# Substitutions in a nanobody against a peptidoglycan-binding protein

The target, a peptidoglycan-binding protein from Alphaproteobacteria: MDAFTRSYIETALWATTGDDGQPLDDKYGPHDIDAATLEAIAADCAAFQSANGADIDAGPCRAGRSSGPIAAGHDYFLTRNGHGAGFWDGDWPDGAAERLTAAAQAAGTWEPYVGDDGRIYGFPA

The starting nanobody: QVQLVETGGGLVQPGGSLRLSCTASGFTLSKYFTTWYRQAPGKQRELVAVIAPYDDFTNYTDSVRGRFTISRDNTKNMVYLQMNSLKPEDTAVYYCNVVNDNSWGQGTQVTVSS

Co-folded model of the target and the binder:
């Protein structure tokens, strides 16, 4: 799995609270994602990377941060869902931070949830 | 410019097996999420199986889980779908594609005749 998409999925499972009050990654992993949901995540992540590749590859400006794709996968999930961290929190160059923030917000919200069959789906679908 | 060619379909009895092949020209399959889809007459195209780029992370729709296996041979630039324990409901045209590419091959017909 490419670094951006893996980071996005790991962040989605870590940052989302399940019905038991715990992060989803307490009980679930990438293999619990419904196959069609995984395809949709892959398509979404690929589209964001295609549109923003130069800024992602240039990477964060703060020393000690993950590679551009890893950091961007993390911040894409957080930014699009309005979490307390993201592209805007000072780790990215000012121009790139603004562009990546706007692009993530334009993608709209998307949050994982556990379906009745115990698989991970996304909302909105 | 992406061209995908599906082969290996045919007529088989229930309980039989087939191996489908997907070949690509003009790009490297291992860099992309590759997916097998199928479309039965009068139905929407549905996802069957997916394989992630670089590592062999795989996933399946529930109706084929445990019966079908997606795999990749990077040296041949090929993706496969091994189909075991075939059922009449598996009858469809099977397509492979990479995620975010809207170009489709002609597909390969699988017919499971009772």
């Amino acid at each position: 799995m490419d670094a951006f998409t893996r980071s996005y999925i790991e962040t989605a499972l870590w940052a989302t609270t399940g019905d038991d009050g715990q992060p989803l990654d307490d009980k679930y992993g990438p293999h619990d994602i419904d196959a069609a949901t995984l395809e949709a995540i892959a398509a979404d992540c690929a589209a964001f990377q295609s549109a923003n590749g130069a800024d992602i590859d240039a990477g964060p400006c703060r020393a000690g941060r993950s590679s551009g794709p890893i950091a961007a996968g993390h911040d894409y999930f957080l930014t699009r869902n309005g979490h307390g961290a993201g592209f805007w929190d000072g780790d990215w160059p000012d121009g790139a931070a603004e562009r990546l923030t706007a692009a993530a917000q334009a993608a709209g919200t998307w949050e994982p949830y556990v379906g009745d069959d115990g698989r991970i789906y996304g909302f909105p679908a | 410019q992406v061209q995908l060619v599906e082969t290996g379909g045919g007529l088989v009895q229930p309980g039989g097996s087939l191996r489908l092949s997907c070949t690509a020209s003009g790009f490297t399959l291992s860099k992309y999420f590759t997916t097998w889809y199928r479309q039965a007459p009068g139905k929407q195209r549905e996802l069957v199986a997916v394989i992630a780029p670089y590592d062999d992370f795989t996933n399946y729709t529930d109706s084929v889980r445990g019966r079908f296996t997606i795999s990749r041979d990077n040296t041949k630039n090929m993706v496969y779908l091994q189909m075991n324990s075939l059922k009449p409901e598996d009858t469809a045209v099977y397509y492979c594609n990479v995620v975010n590419d809207n170009s489709w091959g002609q597909g390969t017909q699988v017919t499971v005749s009772s």

Residues are numbered sequentially along each chain, without an antibody numbering scheme. All structures and outcomes here were computed, with each mutant judged by its modelled interface, and nothing was measured.

The site combined the target's N-terminal M1 and D2 with helical residues including T5, P30, H31, A35, L38, E39, A42 and A43. The binder's CDR1 and CDR2 gathered around M1, while CDR3 lay against A42 and A43. In the framework, Y37 hydrogen-bonded to target E39, and D62 formed a salt bridge with target R119. Each mutant was compared with the parent, the best design up to that point.

## Y54W and N100L

With Y54W in CDR2 and N100L in CDR3, predicted affinity fell sharply, and no reliable complex emerged. Binder Y54 had rested against target D2, and N100 had hydrogen-bonded to the backbone of target A43. Leucine's side chain cannot form such a bond, and tryptophan needs more room than tyrosine, so either could have been responsible.

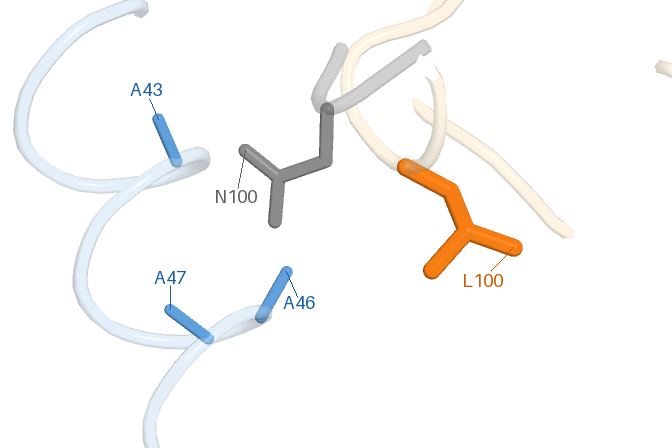
N100L near target A43, A46 and A47, overlaid on the parent's pose, with the old side chain gray, the new one orange and target residues blue. These views use one predicted model apiece and draw its polar contacts as dashes; the discussion ignores those that don't recur across predictions.

## F33L and P53H

The mutant combining F33L in CDR1 with P53H in CDR2 scored far below the parent, and its placement was uncertain. Binder F33 had covered target M1, T5 and A42, while P53 touched M1 and D2 and made a main-chain hydrogen bond with M1. Leucine offers less surface than phenylalanine, and removing proline may have loosened the backbone that made that bond.

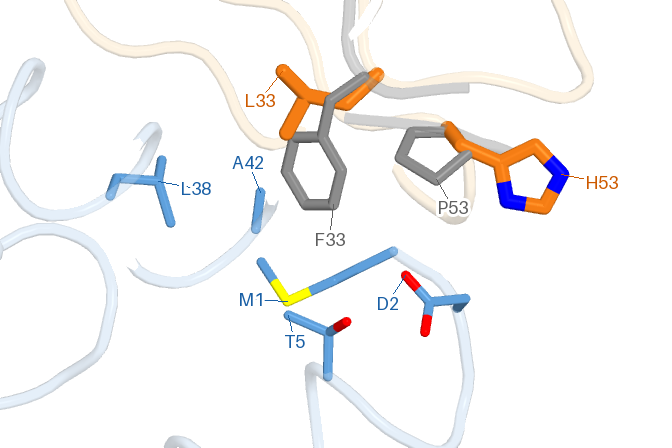
F33L and P53H overlaid on the parent's pose, near target M1, D2, T5 and A42.

## D55Y and N59I

Two CDR2 substitutions, D55Y and N59I, brought a steep fall in predicted affinity and left no trustworthy pose. Binder D55 had bonded to the backbone of target M1 and paired with target R6, while N59 bonded to the backbone of target I33. Tyrosine lacks the charge and isoleucine the amide that suited those partners.

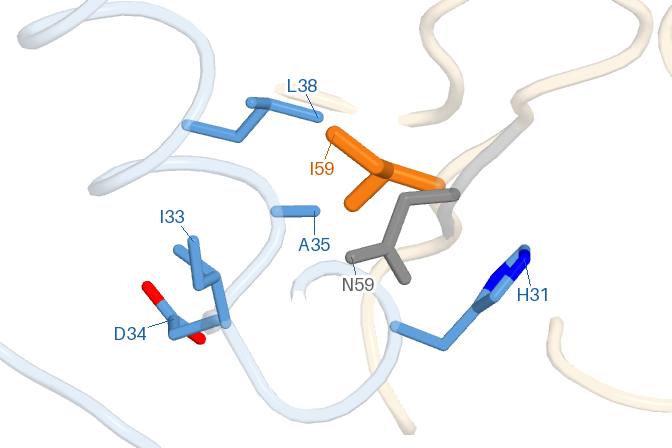
N59I overlaid on the parent's pose, near target H31, I33 and A35.

## Y54F and N100G

Pairing Y54F with N100G gave a mutant that scored far below the parent. Binder F54 lay against target M1 and R6 instead of D2, and G100 lost the hold on target A43. Binder F33 picked up target L38, but A52 and P53 came away from M1, breaking the main-chain hydrogen bond. Both loops thus lost attachments, though the cost could not be divided between the substitutions.

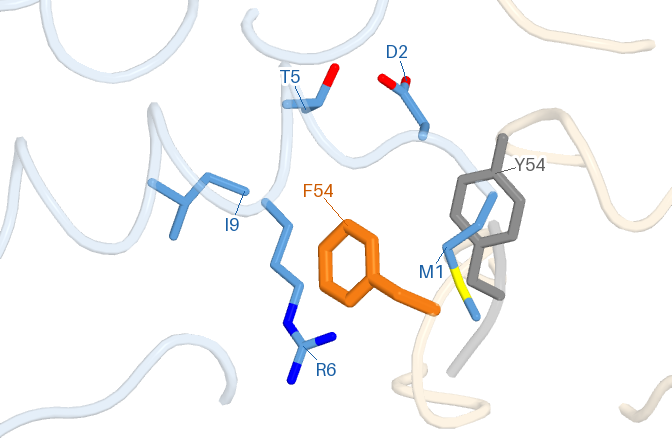
Y54F near target M1, D2 and R6, with the parent laid onto the mutant's pose.

## T58A and N102D

Predicted affinity rose with T58A in CDR2 and N102D in CDR3, and this mutant became the parent. Binder position 58 only grazed target H31 before and after, and position 102 had no stable contact. Elsewhere, binder F33 and V50 both gained packing against target L38. Better burial of that hydrophobic side chain may explain the rise, but the effect would be indirect and cannot be assigned to either substitution.

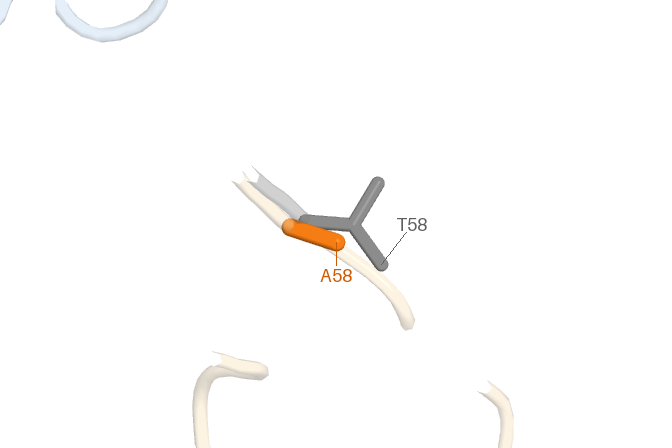
T58A, with no target residue close enough to draw.

## Y54F and N59D

The Y54F and N59D mutant scored far below the new parent and could not be placed reliably. Binder Y54 lost its hydroxyl beside target D2. Aspartate kept the shape of binder N59 but cannot donate a side-chain hydrogen bond, which would matter if the amide had been donating to the backbone of target I33.

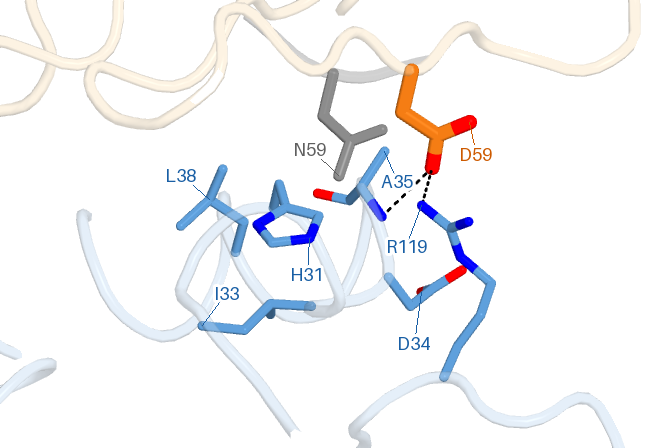
N59D among target H31, I33, D34 and A35.

## T35H and F57T

A large drop in predicted affinity followed T35H in CDR1 and F57T in CDR2, with no dependable pose. Binder F57 had spanned target M1, P30, H31 and L38, a patch probably too broad for threonine. Binder T35 had only brushed target E39, and a bulkier histidine may have fitted poorly there.

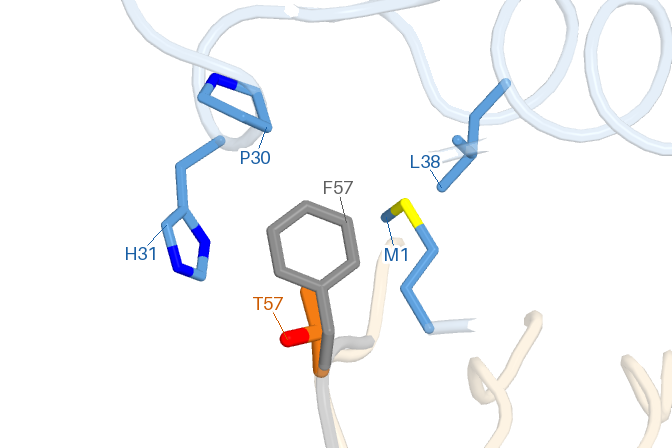
F57T overlaid on the parent's pose, near target M1, P30, H31 and L38.

## V50K and N59K

Introducing V50K and N59K into CDR2 sent predicted affinity far down and left the binding mode unresolved. Binder V50 had packed against target L38, and N59 against target A35 while bonding to I33. Although the target has acidic residues nearby, these immediate partners were uncharged, so the lysines may have been costly to bury.

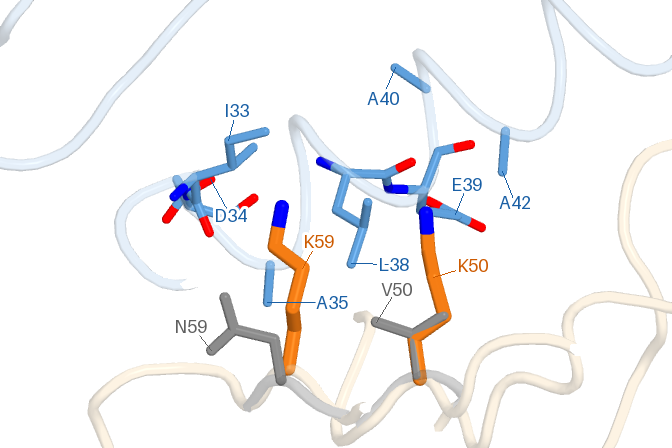
V50K and N59K overlaid on the parent's pose, near target I33, A35, L38 and E39.

## F33P and N59D

F33P with N59D scored far below the parent, again without a credible complex. Proline could hardly replace the reach of binder F33 across target M1, T5, L38 and A42, and it may have distorted CDR1. N59D also altered the amide facing target I33, so either could have contributed.

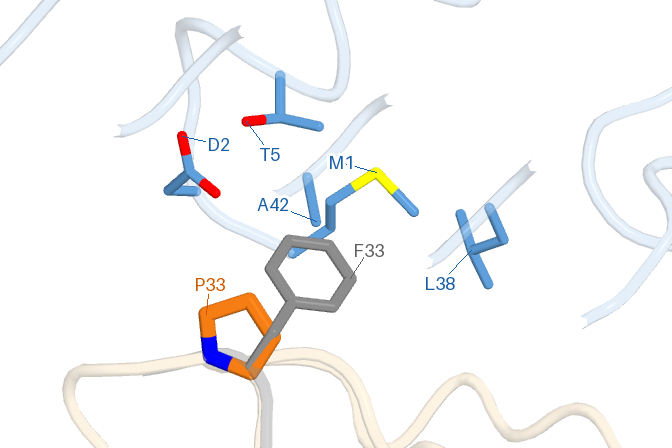
F33P overlaid on the parent's pose, near target M1, T5, L38 and A42.

## A58H and N59K

Predicted affinity fell heavily for the adjacent substitutions A58H and N59K, and the pose was uncertain. Binder A58 had little contact with target H31 to lose, whereas N59 had its bond to the I33 backbone. The repeated falls suggested that asparagine's length and hydrogen-bonding pattern mattered, although position 59 never changed alone.

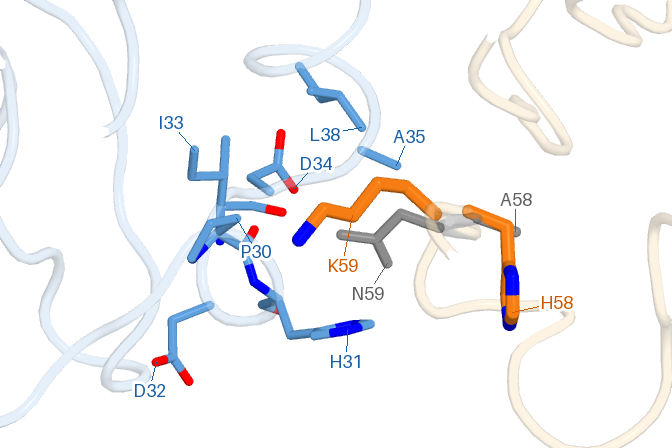
A58H and N59K overlaid on the parent's pose, near target H31, I33 and A35.

## K31T and A58T

Combining K31T in CDR1 with the reversion A58T left the mutant about level with the parent, which was retained. Binder position 31 had no lasting target contact with either residue, and position 58 still only skimmed target H31. Unless the two effects cancelled, alanine at 58 mattered little by itself.

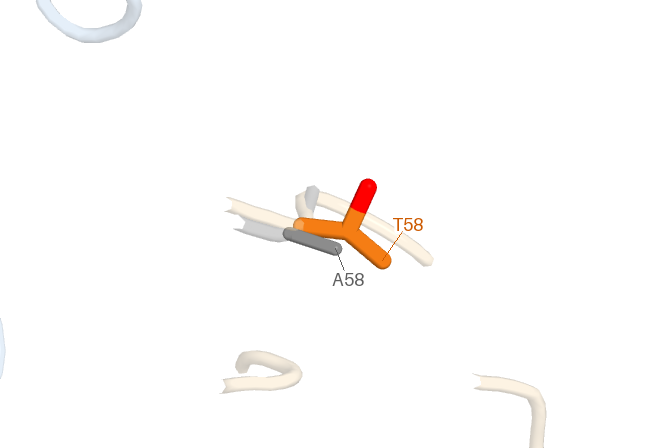
A58T, with no target residue near enough to show.

## K31T and D101N

K31T together with D101N in CDR3 scored above the parent, and both substitutions were carried forward. Neither binder position touched the target consistently before or after, so the contacts did not explain the rise. Each substitution removed a charge, but neither was tested alone.

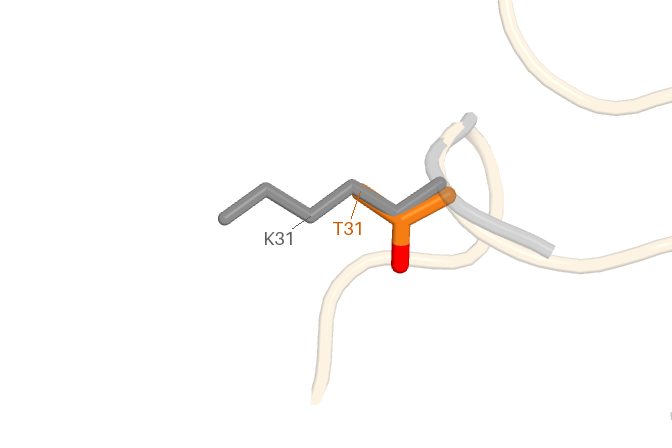
K31T, with no target residue within drawing range.

## Y54F and D55V

With Y54F and D55V, predicted affinity dropped far below that of the updated parent, and no convincing pose was found. Binder Y54 had lain against target D2, and D55 had bonded to the M1 backbone. Making both side chains nonpolar probably suited the target's polar N-terminal end poorly.

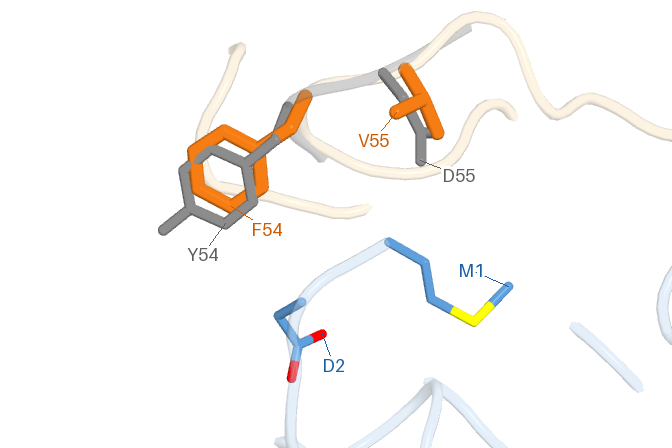
Y54F and D55V beside target M1 and D2.

## A52L and F57Y

The CDR2 pair A52L and F57Y scored far below the parent and yielded no reliable placement. Binder A52 and F57 had both touched target M1. Each replacement was larger, so crowding around the methionine was a plausible cause.

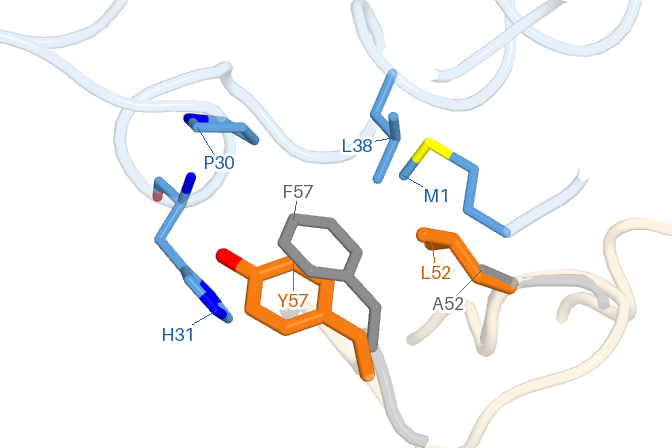
A52L and F57Y overlaid on the parent's pose, near target M1, P30, H31 and L38.

## T35I and F57L

Predicted affinity was essentially unchanged by T35I and F57L, and the parent stayed. Binder L57 kept target P30 and H31 but no longer reached M1 or L38, and P53 lost target D2. In exchange, binder I35 packed against target E39, V50 against A35, and D55 against M1. These gains may have offset the smaller side chain, and in this combination position 57 did not need a ring.

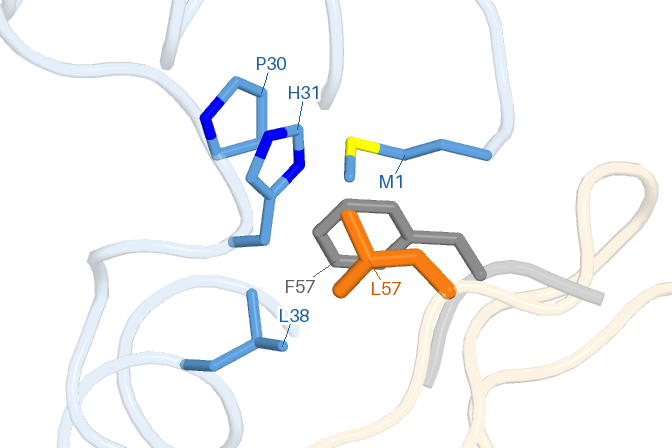
F57L near target M1, P30, H31 and L38.

## F33N and P53Y

Substituting F33N and P53Y lowered predicted affinity greatly, leaving the complex ill defined. Asparagine put a small polar group where binder F33 had covered target M1, T5, L38 and A42. Tyrosine replaced the compact, rigid P53 beside target M1 and D2. As with F33L and P53H, the two effects could not be separated.

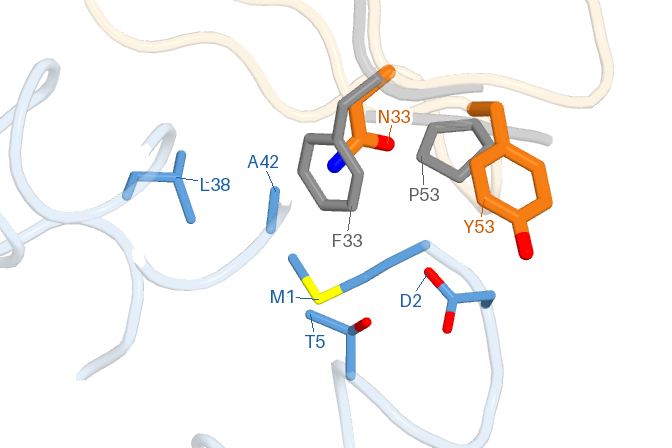
F33N and P53Y overlaid on the parent's pose, near target M1, D2, L38 and A42.

## Y54K and F57Y

The mutant carrying Y54K and F57Y scored far below the parent. Binder K54 formed no steady contact, despite a charge complementary to target D2. Y57 kept phenylalanine's partners and added a hydrogen bond to the backbone of target P30. However, packing was lost between binder Y37 and target E39, V50 and L38, and P53 and M1. The new bond apparently could not make up for this wider loosening.

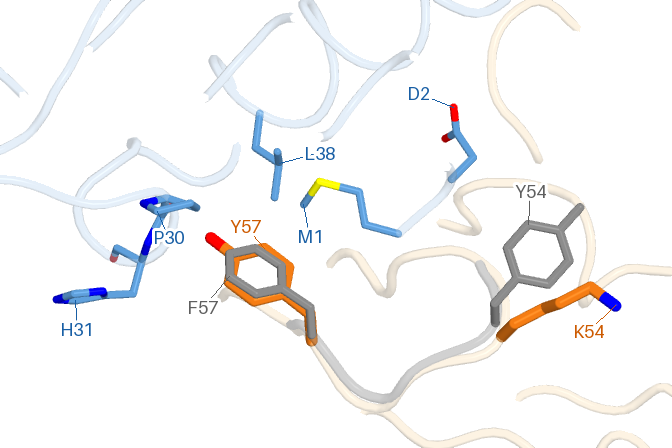
Y54K and F57Y near target M1, D2, P30, H31 and L38.

## A52F and A58L

Predicted affinity fell steeply with A52F and A58L. Binder F52 reached beyond target M1 to L38 and A42, while L58 had no stable contact. Binder F33 lost target M1, T5 and L38 and gained E39, and there was new packing of binder D55 on M1 and N59 on L38. The added ring seemed to displace F33 from its hydrophobic patch, consistent with limited room at position 52.

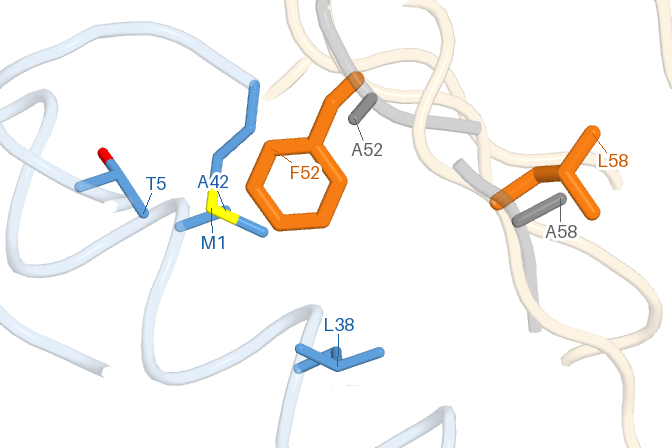
A52F and A58L near target M1, T5, L38 and A42.

## What the target favors in a binder

The best design carried K31T, T58A, D101N and N102D. It scored far above the starting nanobody, and its interface was predicted with confidence.

Its sequence: QVQLVETGGGLVQPGGSLRLSCTASGFTLSTYFTTWYRQAPGKQRELVAVIAPYDDFANYTDSVRGRFTISRDNTKNMVYLQMNSLKPEDTAVYYCNVVNNDSWGQGTQVTVSS

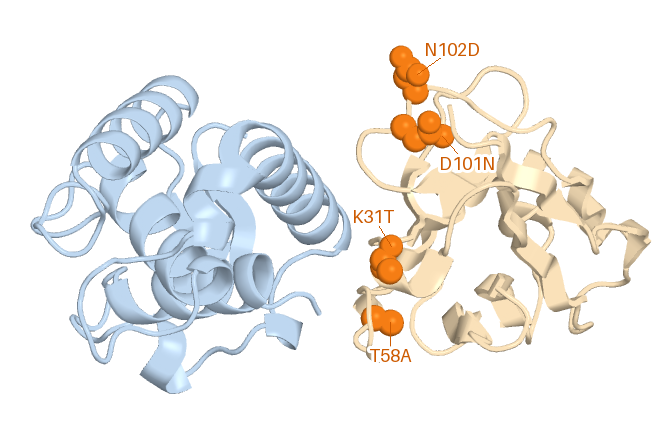
The final complex, with the target pale blue, the binder pale orange and the side chains that differ from the start as orange spheres.

The predictions favored keeping the central contacts, and the gains came from substitutions at or beyond the interface's edge. Because substitutions came in pairs, preferences at single positions remain inferences.

Around target M1, T5, L38 and A42, the models favored a broad hydrophobic ring at binder position 33, a compact nonpolar V50 and a small A52. Position 57 suited a sizeable hydrophobic side chain against target P30 and H31: phenylalanine, or leucine when accompanied by T35I.

Beside target M1 and D2, they favored binder P53 with its main-chain hydrogen bond, tyrosine at 54 and a short polar D55. Asparagine was preferred at binder 59, which finally bonded to the backbones of target H31 and I33, and at 100, which bonded to that of A43. Binder Y37 and L47 at target E39, V99 at A42 and A43, and D62 at R119 also carried the interface but were never varied.

The predictions argued against extra bulk at binder position 52, lysine against the uncharged patch, and replacing the residues that bond to the target's backbone. Even a new hydrogen bond or a wider-reaching ring brought no predicted gain when established packing was lost with it.